Design review of a minibinder against a Thermoanaerobacteraceae KOW domain-containing protein

The starting design was a 64-residue minibinder with three helices. Its N-terminal loop lay along a strand of the target, a KOW domain-containing protein from Thermoanaerobacteraceae, while its helices covered the neighbouring strands and loops. All structures and outcomes here were computed, so the binding verdicts reflect predicted interface quality and rest on no experiment.

Target sequence: MQWFAVQVPPCSEGKVKIYLEKKKGDGLTGKVGRVMVLEKDGQLLIPGYVFVEADWWPDAYIRPGFSRIRVLGAVAEEEIERVLRADVKPTIKKGDRVEVTEGPLASQIGTVVSATTKRAKVSFAFFGQEVAVDFELEALKRTQEREA

Starting binder sequence: QPEINLNAFMASGDPEYAGYYGRLMALVREAEGQSPEIRRRILRRAPRLIRRMVRDWARRKRAQ

Co-folded model of the target and the binder:
Amino acid sequence: MQWFAVQVPPCSEGKVKIYLEKKKGDGLTGKVGRVMVLEKDGQLLIPGYVFVEADWWPDAYIRPGFSRIRVLGAVAEEEIERVLRADVKPTIKKGDRVEVTEGPLASQIGTVVSATTKRAKVSFAFFGQEVAVDFELEALKRTQEREA
Amino acid sequence: QPEINLNAFMASGDPEYAGYYGRLMALVREAEGQSPEIRRRILRRAPRLIRRMVRDWARRKRAQ
Repeated sequence: MQWFAVQVPPCSEGKVKIYLEKKKGDGLTGKVGRVMVLEKDGQLLIPGYVFVEADWWPDAYIRPGFSRIRVLGAVAEEEIERVLRADVKPTIKKGDRVEVTEGPLASQIGTVVSATTKRAKVSFAFFGQEVAVDFELEALKRTQEREA
Repeated sequence: QPEINLNAFMASGDPEYAGYYGRLMALVREAEGQSPEIRRRILRRAPRLIRRMVRDWARRKRAQ
């Protein structure tokens, strides 16, 4: 599979992504892989573009749902991986629910009470006691579930 | 505040930190069956132990 840059109408980036994600489990199995809209802090890094991992030029996969698209060409996997690392860099901020990924508190879930560019203070409960612990951001990951 | 999961805490424990786990478990056991006020008094010691445990780990990681 290769990555393809797909130009889409403004404000349709998410809709195209949702459409392809739905279709790759239904009728496009093995033809469409990952689908990416490049965002940071809820803002598009490259407006008007969706990146599609596909076995071939994805025009025929997209046009049944979105006729106003243009596949611009293949993108090097290294470029996508570089952007993915930048795009997946979660901004850890006060109030975020995080999981500790290493050390003696690995797997524990806490709430961020303060954060800098390098470190965060995370609050846990231990039998009614609040425990605030400092971590490097590398030892934390945001949890996507707030209601677990 | 999310509660520290003691089962995961014990299961993920590095043998090198078994002393900290043992001391924390002793506090929990000492507090069992006590009134809420006595339990709070006993467990008030736990936060500092937990912070020290993480700090000791972080220092060893940096020394490597």

Residues numbered up to 64 below are the binder's, and higher numbers are the target's. Binder Pro2 and Ile4 made backbone hydrogen bonds with target Ala125. Leu6, Leu24, Val28, Ala46 and Ile50 gathered around target Phe126. Helix 3 ran past target Val131 and Val133, laid Trp57 on the loop from Glu102 to Pro104, and formed a salt bridge from Lys61 to Glu102. Each variant was made from, and compared with, the best design so far, called the incumbent.

The variant p.Ala46Asp/p.Val54Phe was predicted to be severely damaging. In helix 3, Ala46 had rested on target Phe126, and Val54 on Leu105 and Val133. The variant could not be placed reliably on the target. A carboxylate against an aromatic face and a large ring in a valine's space were both plausible causes.

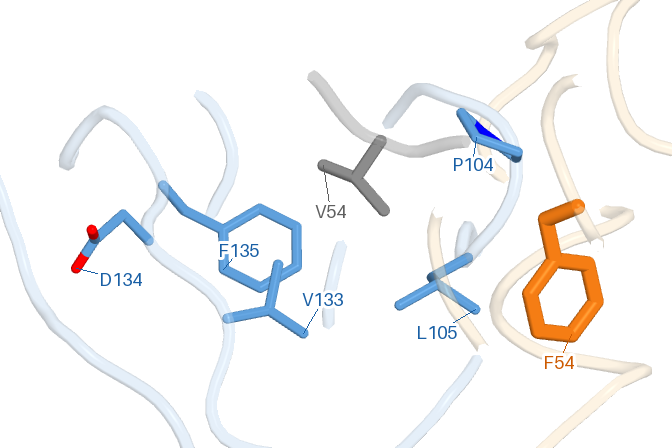
Binder p.Val54Phe overlaid on the earlier pose near target Leu105, Val133 and Phe135, with the old side chain gray, the new one orange and target residues blue. Only one of the repeated predictions is pictured each time, with dashes for its possible hydrogen bonds; the discussion ignores those that don't recur across predictions.

For p.Glu3Arg/p.Ile50Val, the predicted effect was strongly damaging. Glu3 had lain against target Ala125 and Phe126 and hydrogen-bonded to the Phe127 backbone, whereas Arg3 found no stable partner. Val50 kept isoleucine's contacts with Leu105, Phe126 and Val131. The binder shifted, pulling Gln1 from Ser123 and Pro2 from Ile109 and Gly110, which suggested a loosened N-terminal loop.

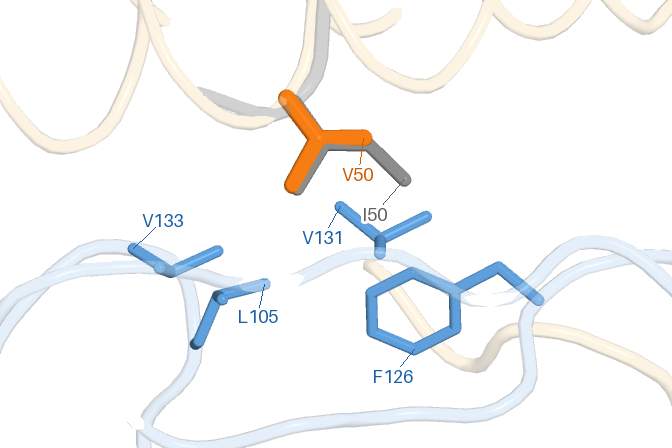
Binder p.Ile50Val with target Leu105, Phe126, Val131 and Val133.

The pair p.Ile4Asn/p.Trp57Lys was predicted to be severely damaging. Ile4 had packed against target Phe124 and Phe126, and Trp57 had covered Glu102, Gly103 and Pro104. No dependable binding pose emerged. Polar replacements probably stripped nonpolar surface from both ends of the interface, though their effects could not be separated.

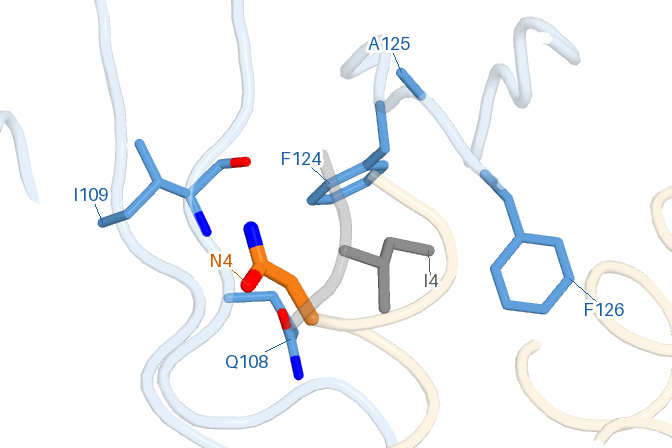
Binder p.Ile4Asn overlaid on the earlier pose near target Phe124, Ala125 and Phe126.

Combining p.Glu3Arg/p.Val28Glu was predicted to be highly damaging. Arg3 only grazed target Gln108 and Phe126, without the hydrogen bond to Phe127. In helix 2, Val28 had touched both Phe126 and Phe127, but Glu28 kept only Phe127, and its charge probably suited that nonpolar site poorly. The binder shifted again, gaining contacts around Phe127 while Gln1 and Pro2 lost partners.

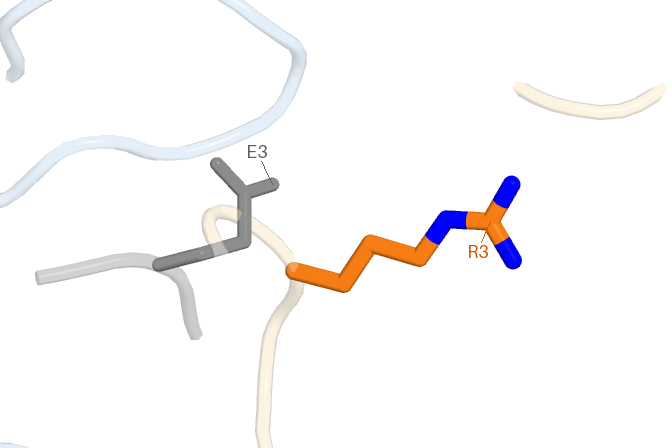
Binder p.Glu3Arg, with the old binder overlaid on the new pose and no target residue close enough to draw.

The helix 3 variant p.Arg40Met/p.Arg51Tyr was predicted to be damaging. Position 40 barely reached target Gln129 with either side chain. Arg51 had lain along Ala132 and Val133, while Tyr51 merely brushed Ala132. A rigid ring may have followed this strand less well than arginine's flexible chain.

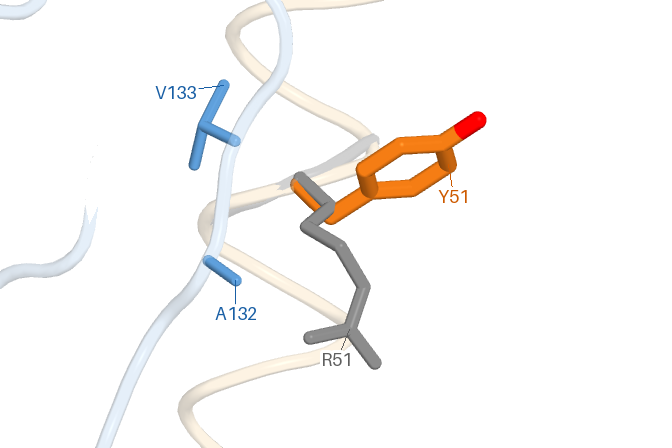
Binder p.Arg51Tyr with target Ala132 and Val133.

The variant p.Leu6Val/p.Ala58Gln was predicted to be advantageous and became the incumbent. In helix 1, the shorter Val6 kept leucine's contact with target Phe127 but gave up Phe126. In helix 3, Ala58 had had no steady partner, whereas Gln58 reached the Asp134 backbone with a hydrogen bond. That bond offered a plausible explanation, although neither mutation was tested alone.

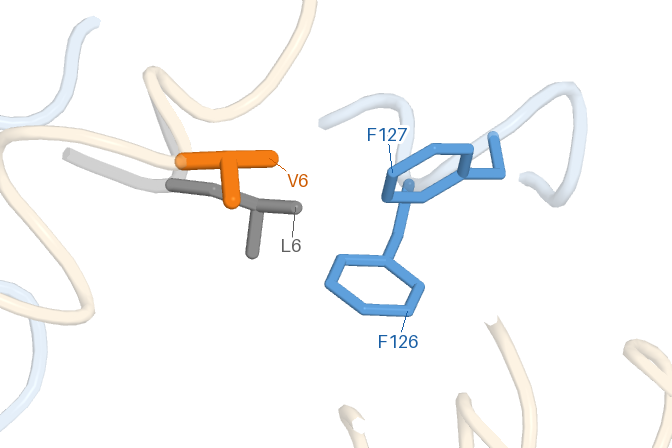
Binder p.Leu6Val with target Phe126 and Phe127.

In helix 1, p.Ala8Lys/p.Ser12Asn was predicted to be advantageous, and both mutations were carried forward with Val6 and Gln58. Ala8 had only skimmed target Ser107 and Gln108. Lys8 packed against both and hydrogen-bonded to the Ser107 backbone. Asn12 also bonded to Ser107, where Ser12 had made no lasting contact. Longer polar side chains apparently bridged the gap to this polar edge. Tyr17 and Tyr21 gained packing on Pro104 and Met53 on Leu105, while Phe9 and Ile50 left Leu105.

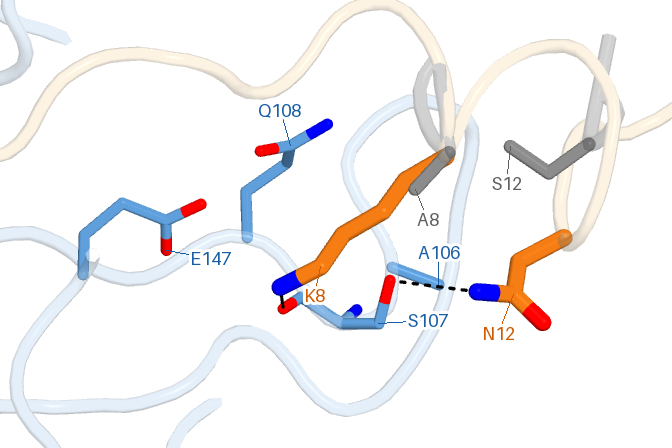
Binder p.Ala8Lys/p.Ser12Asn with target Ala106, Ser107 and Gln108.

Against this new incumbent, p.Leu24Ile/p.Ile50Met was predicted to be damaging. Ile24 touched target Phe126 as leucine had, and Met50 added Leu105 and Val133 to its existing partners, Phe126 and Val131. However, Lys8 lost its hold on Ser107 and Gln108. Repacking at the centre may have come at the expense of the edge.

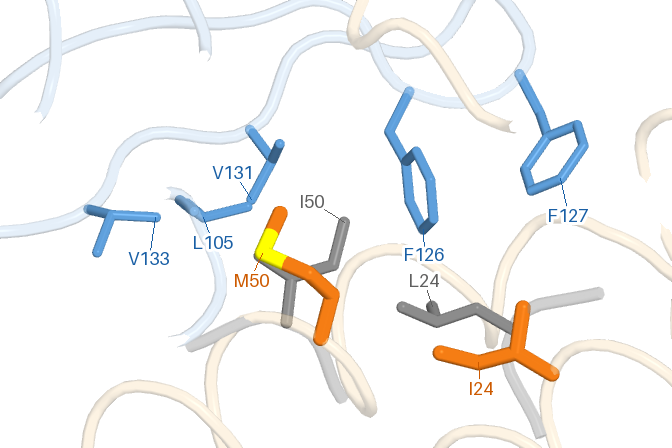
Binder p.Leu24Ile/p.Ile50Met with target Leu105, Phe126, Val131 and Val133.

The prediction for p.Glu3Gln/p.Pro47Ala was also damaging. Gln3 preserved glutamate's contacts, including the bond to the target's Phe127 backbone. In helix 3, Ala47 kept Val131 but lost proline's contact with Gln129. Further away, the hydrogen bonds from Asn12 to Ser107 and Tyr21 to Pro104 disappeared, perhaps reflecting a small change in how the binder sat.

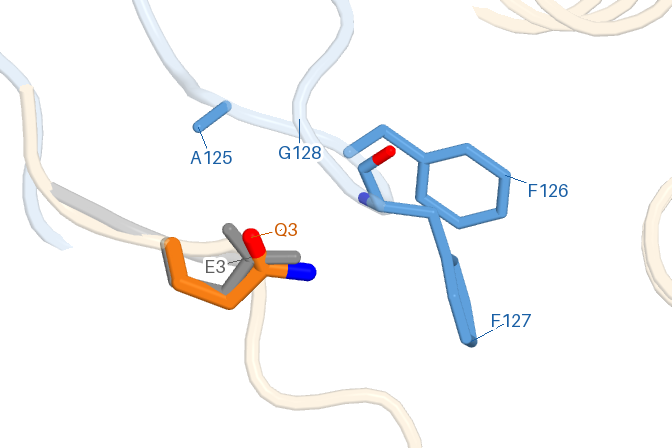
Binder p.Glu3Gln with target Ala125, Phe126 and Phe127.

The variant p.Glu3Gln/p.Val6Met was predicted to be damaging. Gln3 retained the bond to target Phe127 but no longer packed against Ala125 or Phe126. The longer Met6 reached Phe126 as well as Phe127, much as the original leucine had. That recovery evidently did not offset the losses, which included Tyr21's bond to Pro104 and Lys8's contact with Gln108.

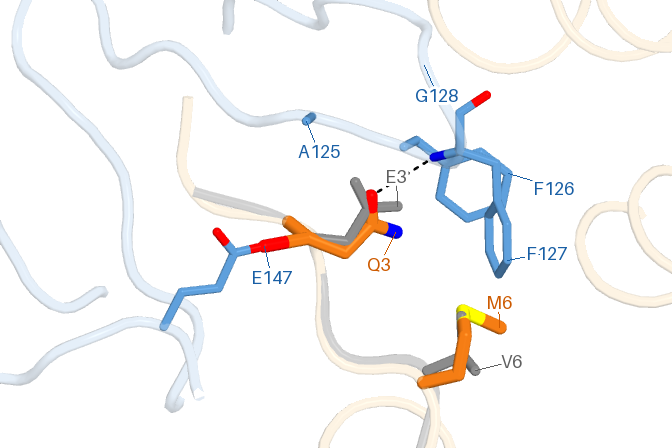
Binder p.Glu3Gln/p.Val6Met with target Ala125, Phe126 and Phe127.

Placing two aromatics in helix 3, p.Arg51Trp/p.Met53Tyr, was predicted to be damaging. Trp51 touched target Val133 in place of Ala132. Tyr53 kept Pro104 but lost methionine's contact with Leu105, and Asn12 switched its bond from Ser107 to the Ala106 backbone. The rings may have fitted less well than the flexible chains they replaced.

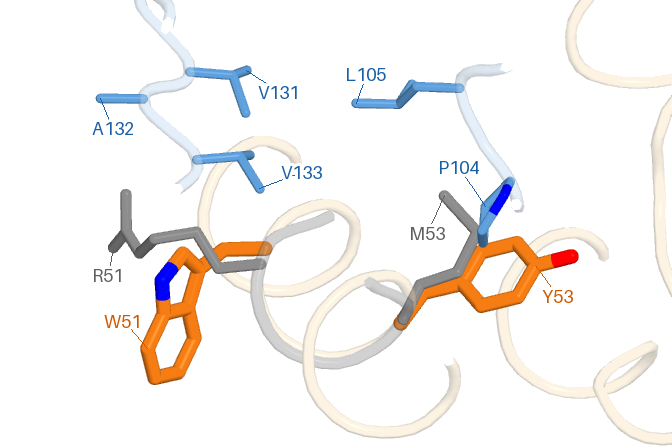
Binder p.Arg51Trp/p.Met53Tyr with target Pro104, Leu105, Ala132 and Val133.

With p.Glu3Arg/p.Arg51Gly, the predicted result was damaging. Arg3 touched only target Ala125, again lacking the Phe127 bond. Gly51 had no side chain to reach Ala132, and glycine could also have weakened helix 3. Lys8 came away from Ser107 and Gln108.

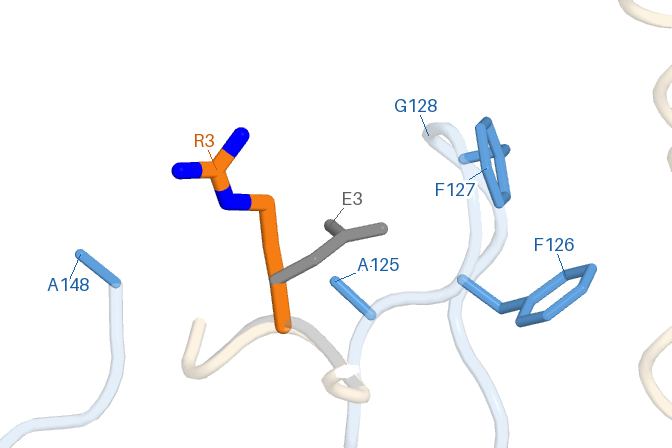
Binder p.Glu3Arg with target Ala125, Phe126 and Phe127.

The conservative pair p.Glu3Gln/p.Leu24Ile was predicted to be damaging. Gln3 kept target Ala125 and the Phe127 bond but lost Phe126, while Ile24 still touched Phe126. Lys8's bond to Ser107 went too. These modest local changes did not clearly explain the result.

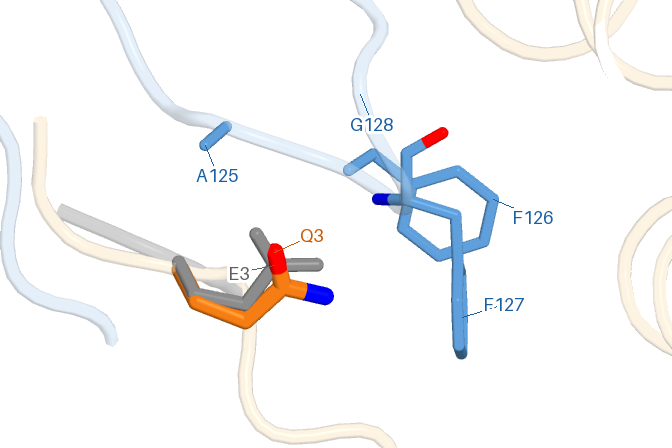
Binder p.Glu3Gln with target Ala125, Phe126 and Phe127.

The variant p.Arg44Tyr/p.Trp57Asp was predicted to be severely damaging. Position 44, in helix 3, remained at the fringe of target Gln129. Asp57 touched only Pro104, where tryptophan had also covered Glu102 and Gly103, and it brought a negative charge near Glu102. As with the earlier Lys57 variant, losing the broad indole surface was a likely contributor.

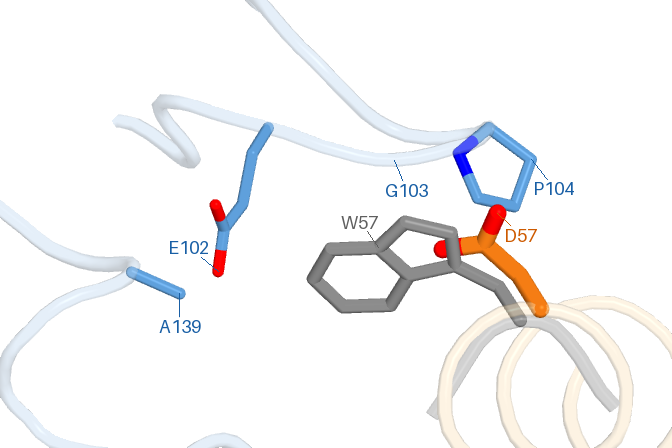
Binder p.Trp57Asp with target Glu102, Gly103 and Pro104.

Changing both ends of the interface, p.Gln1Glu/p.Gln58His, was predicted to be damaging. Glu1 lost glutamine's hydrogen bond to target Ser123 and sat close to Glu130, where like charges would be expected to repel. His58 kept the Asp134 backbone bond and added packing against Phe135 and Glu136. The local contacts therefore pointed more toward position 1, although the bonds from Lys8 and Tyr21 were also lost.

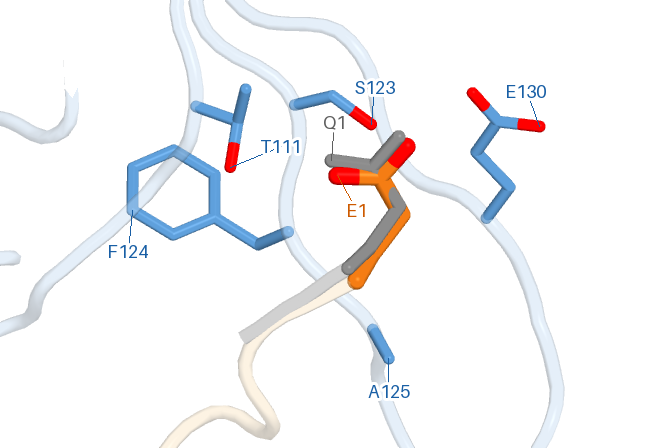
Binder p.Gln1Glu with target Ser123, Ala125 and Glu130.

For p.Leu24Ile/p.Ile50Trp, the prediction was strongly damaging. Ile24 stayed on target Phe126, and Trp50 added Leu105 to Phe126 and Val131, but Lys8 and Tyr21 lost their hydrogen bonds. The earlier Met50 variant shared both Ile24 and the same incumbent, so the larger penalty here pointed to tryptophan. Its bulk probably exceeded the space available.

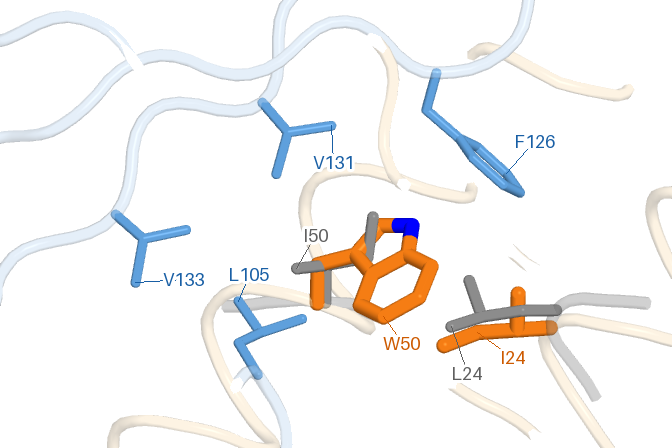
Binder p.Leu24Ile/p.Ile50Trp with target Leu105, Phe126, Val131 and Val133.

The variant p.Pro2Glu/p.Arg40Asn was predicted to be damaging. Glu2 kept proline's contacts with target Ile109 and Gly110 and the backbone bond to Ala125, lost Arg97, and gained a hydrogen bond to Thr111. Asn40 bonded to Gln129, which arginine had scarcely reached. The new bonds did not explain the decline, though losing proline's rigidity or the contacts of Gln1, Lys8 and Tyr17 might have contributed.

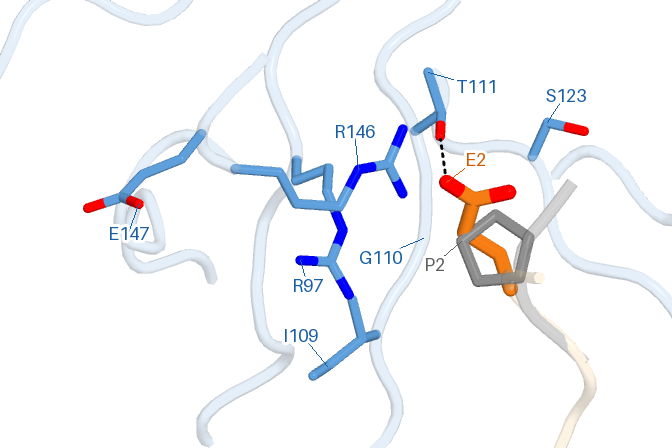
Binder p.Pro2Glu with target Arg97, Ile109, Gly110 and Thr111.

In the N-terminal loop, p.Gln1Ser/p.Ile4Trp was predicted to be severely damaging. Ser1 held none of glutamine's contacts around target Ser123. Trp4 left Gln108, Phe124 and Phe126 for Leu105 and Phe127, losing the backbone bond to Ala125, and Pro2 came off Arg97, Ile109 and Gly110. The indole was probably too large to let the loop lie along the strand.

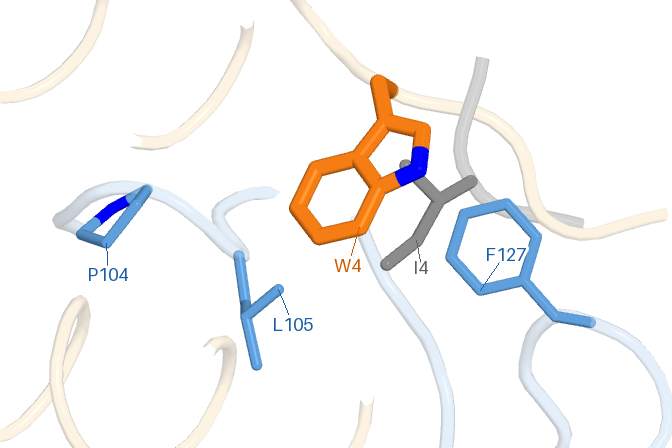
Binder p.Ile4Trp, with the old binder overlaid on the new pose, near target Pro104, Leu105 and Phe127.

The best design overall was p.Leu6Val/p.Ala8Lys/p.Ser12Asn/p.Ala58Gln. Its interface was modelled with confidence and predicted to be far better than the starting one.

Final binder sequence: QPEINVNKFMANGDPEYAGYYGRLMALVREAEGQSPEIRRRILRRAPRLIRRMVRDWQRRKRAQ

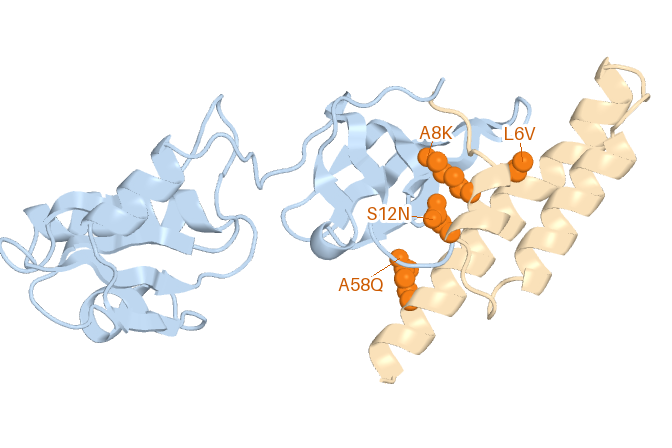
The final complex, with the target pale blue, the binder pale orange and the side chains that differ from the start as orange spheres.

The predictions favored an N-terminal loop held against the target strand by backbone bonds from Pro2 and Ile4 to Ala125. That arrangement went with a neutral amide at position 1 near Ser123 and Glu130, glutamate at position 3 by Phe127, and a medium-sized aliphatic side chain at position 4 against Phe124 and Phe126. Around target Phe126, Phe127, Val131 and Leu105, they favored compact nonpolar residues, namely Val6, Leu24, Val28, Ala46, Ile50 and Val54, with flexible Arg51 and Met53 alongside. The target's Pro104 loop suited the aromatic surfaces of Trp57 and Tyr21, with Lys61 pairing with nearby Glu102 and Glu138. The gains came in variants that extended polar side chains to the rim, Lys8 and Asn12 toward Ser107 and Gln58 toward the Asp134 backbone.

Because the mutations came in pairs, most single-position preferences remained inferences. The predictions argued against charges in the nonpolar patch or in place of Trp57, large rings at positions 4, 50 and 54, arginine at position 3, and an acid beside target Glu130. They also gave little reason to pursue extra packing on Leu105, which recurred in variants predicted to be damaging, and instead favored keeping the hydrogen bonds to Ser107 and Pro104 intact.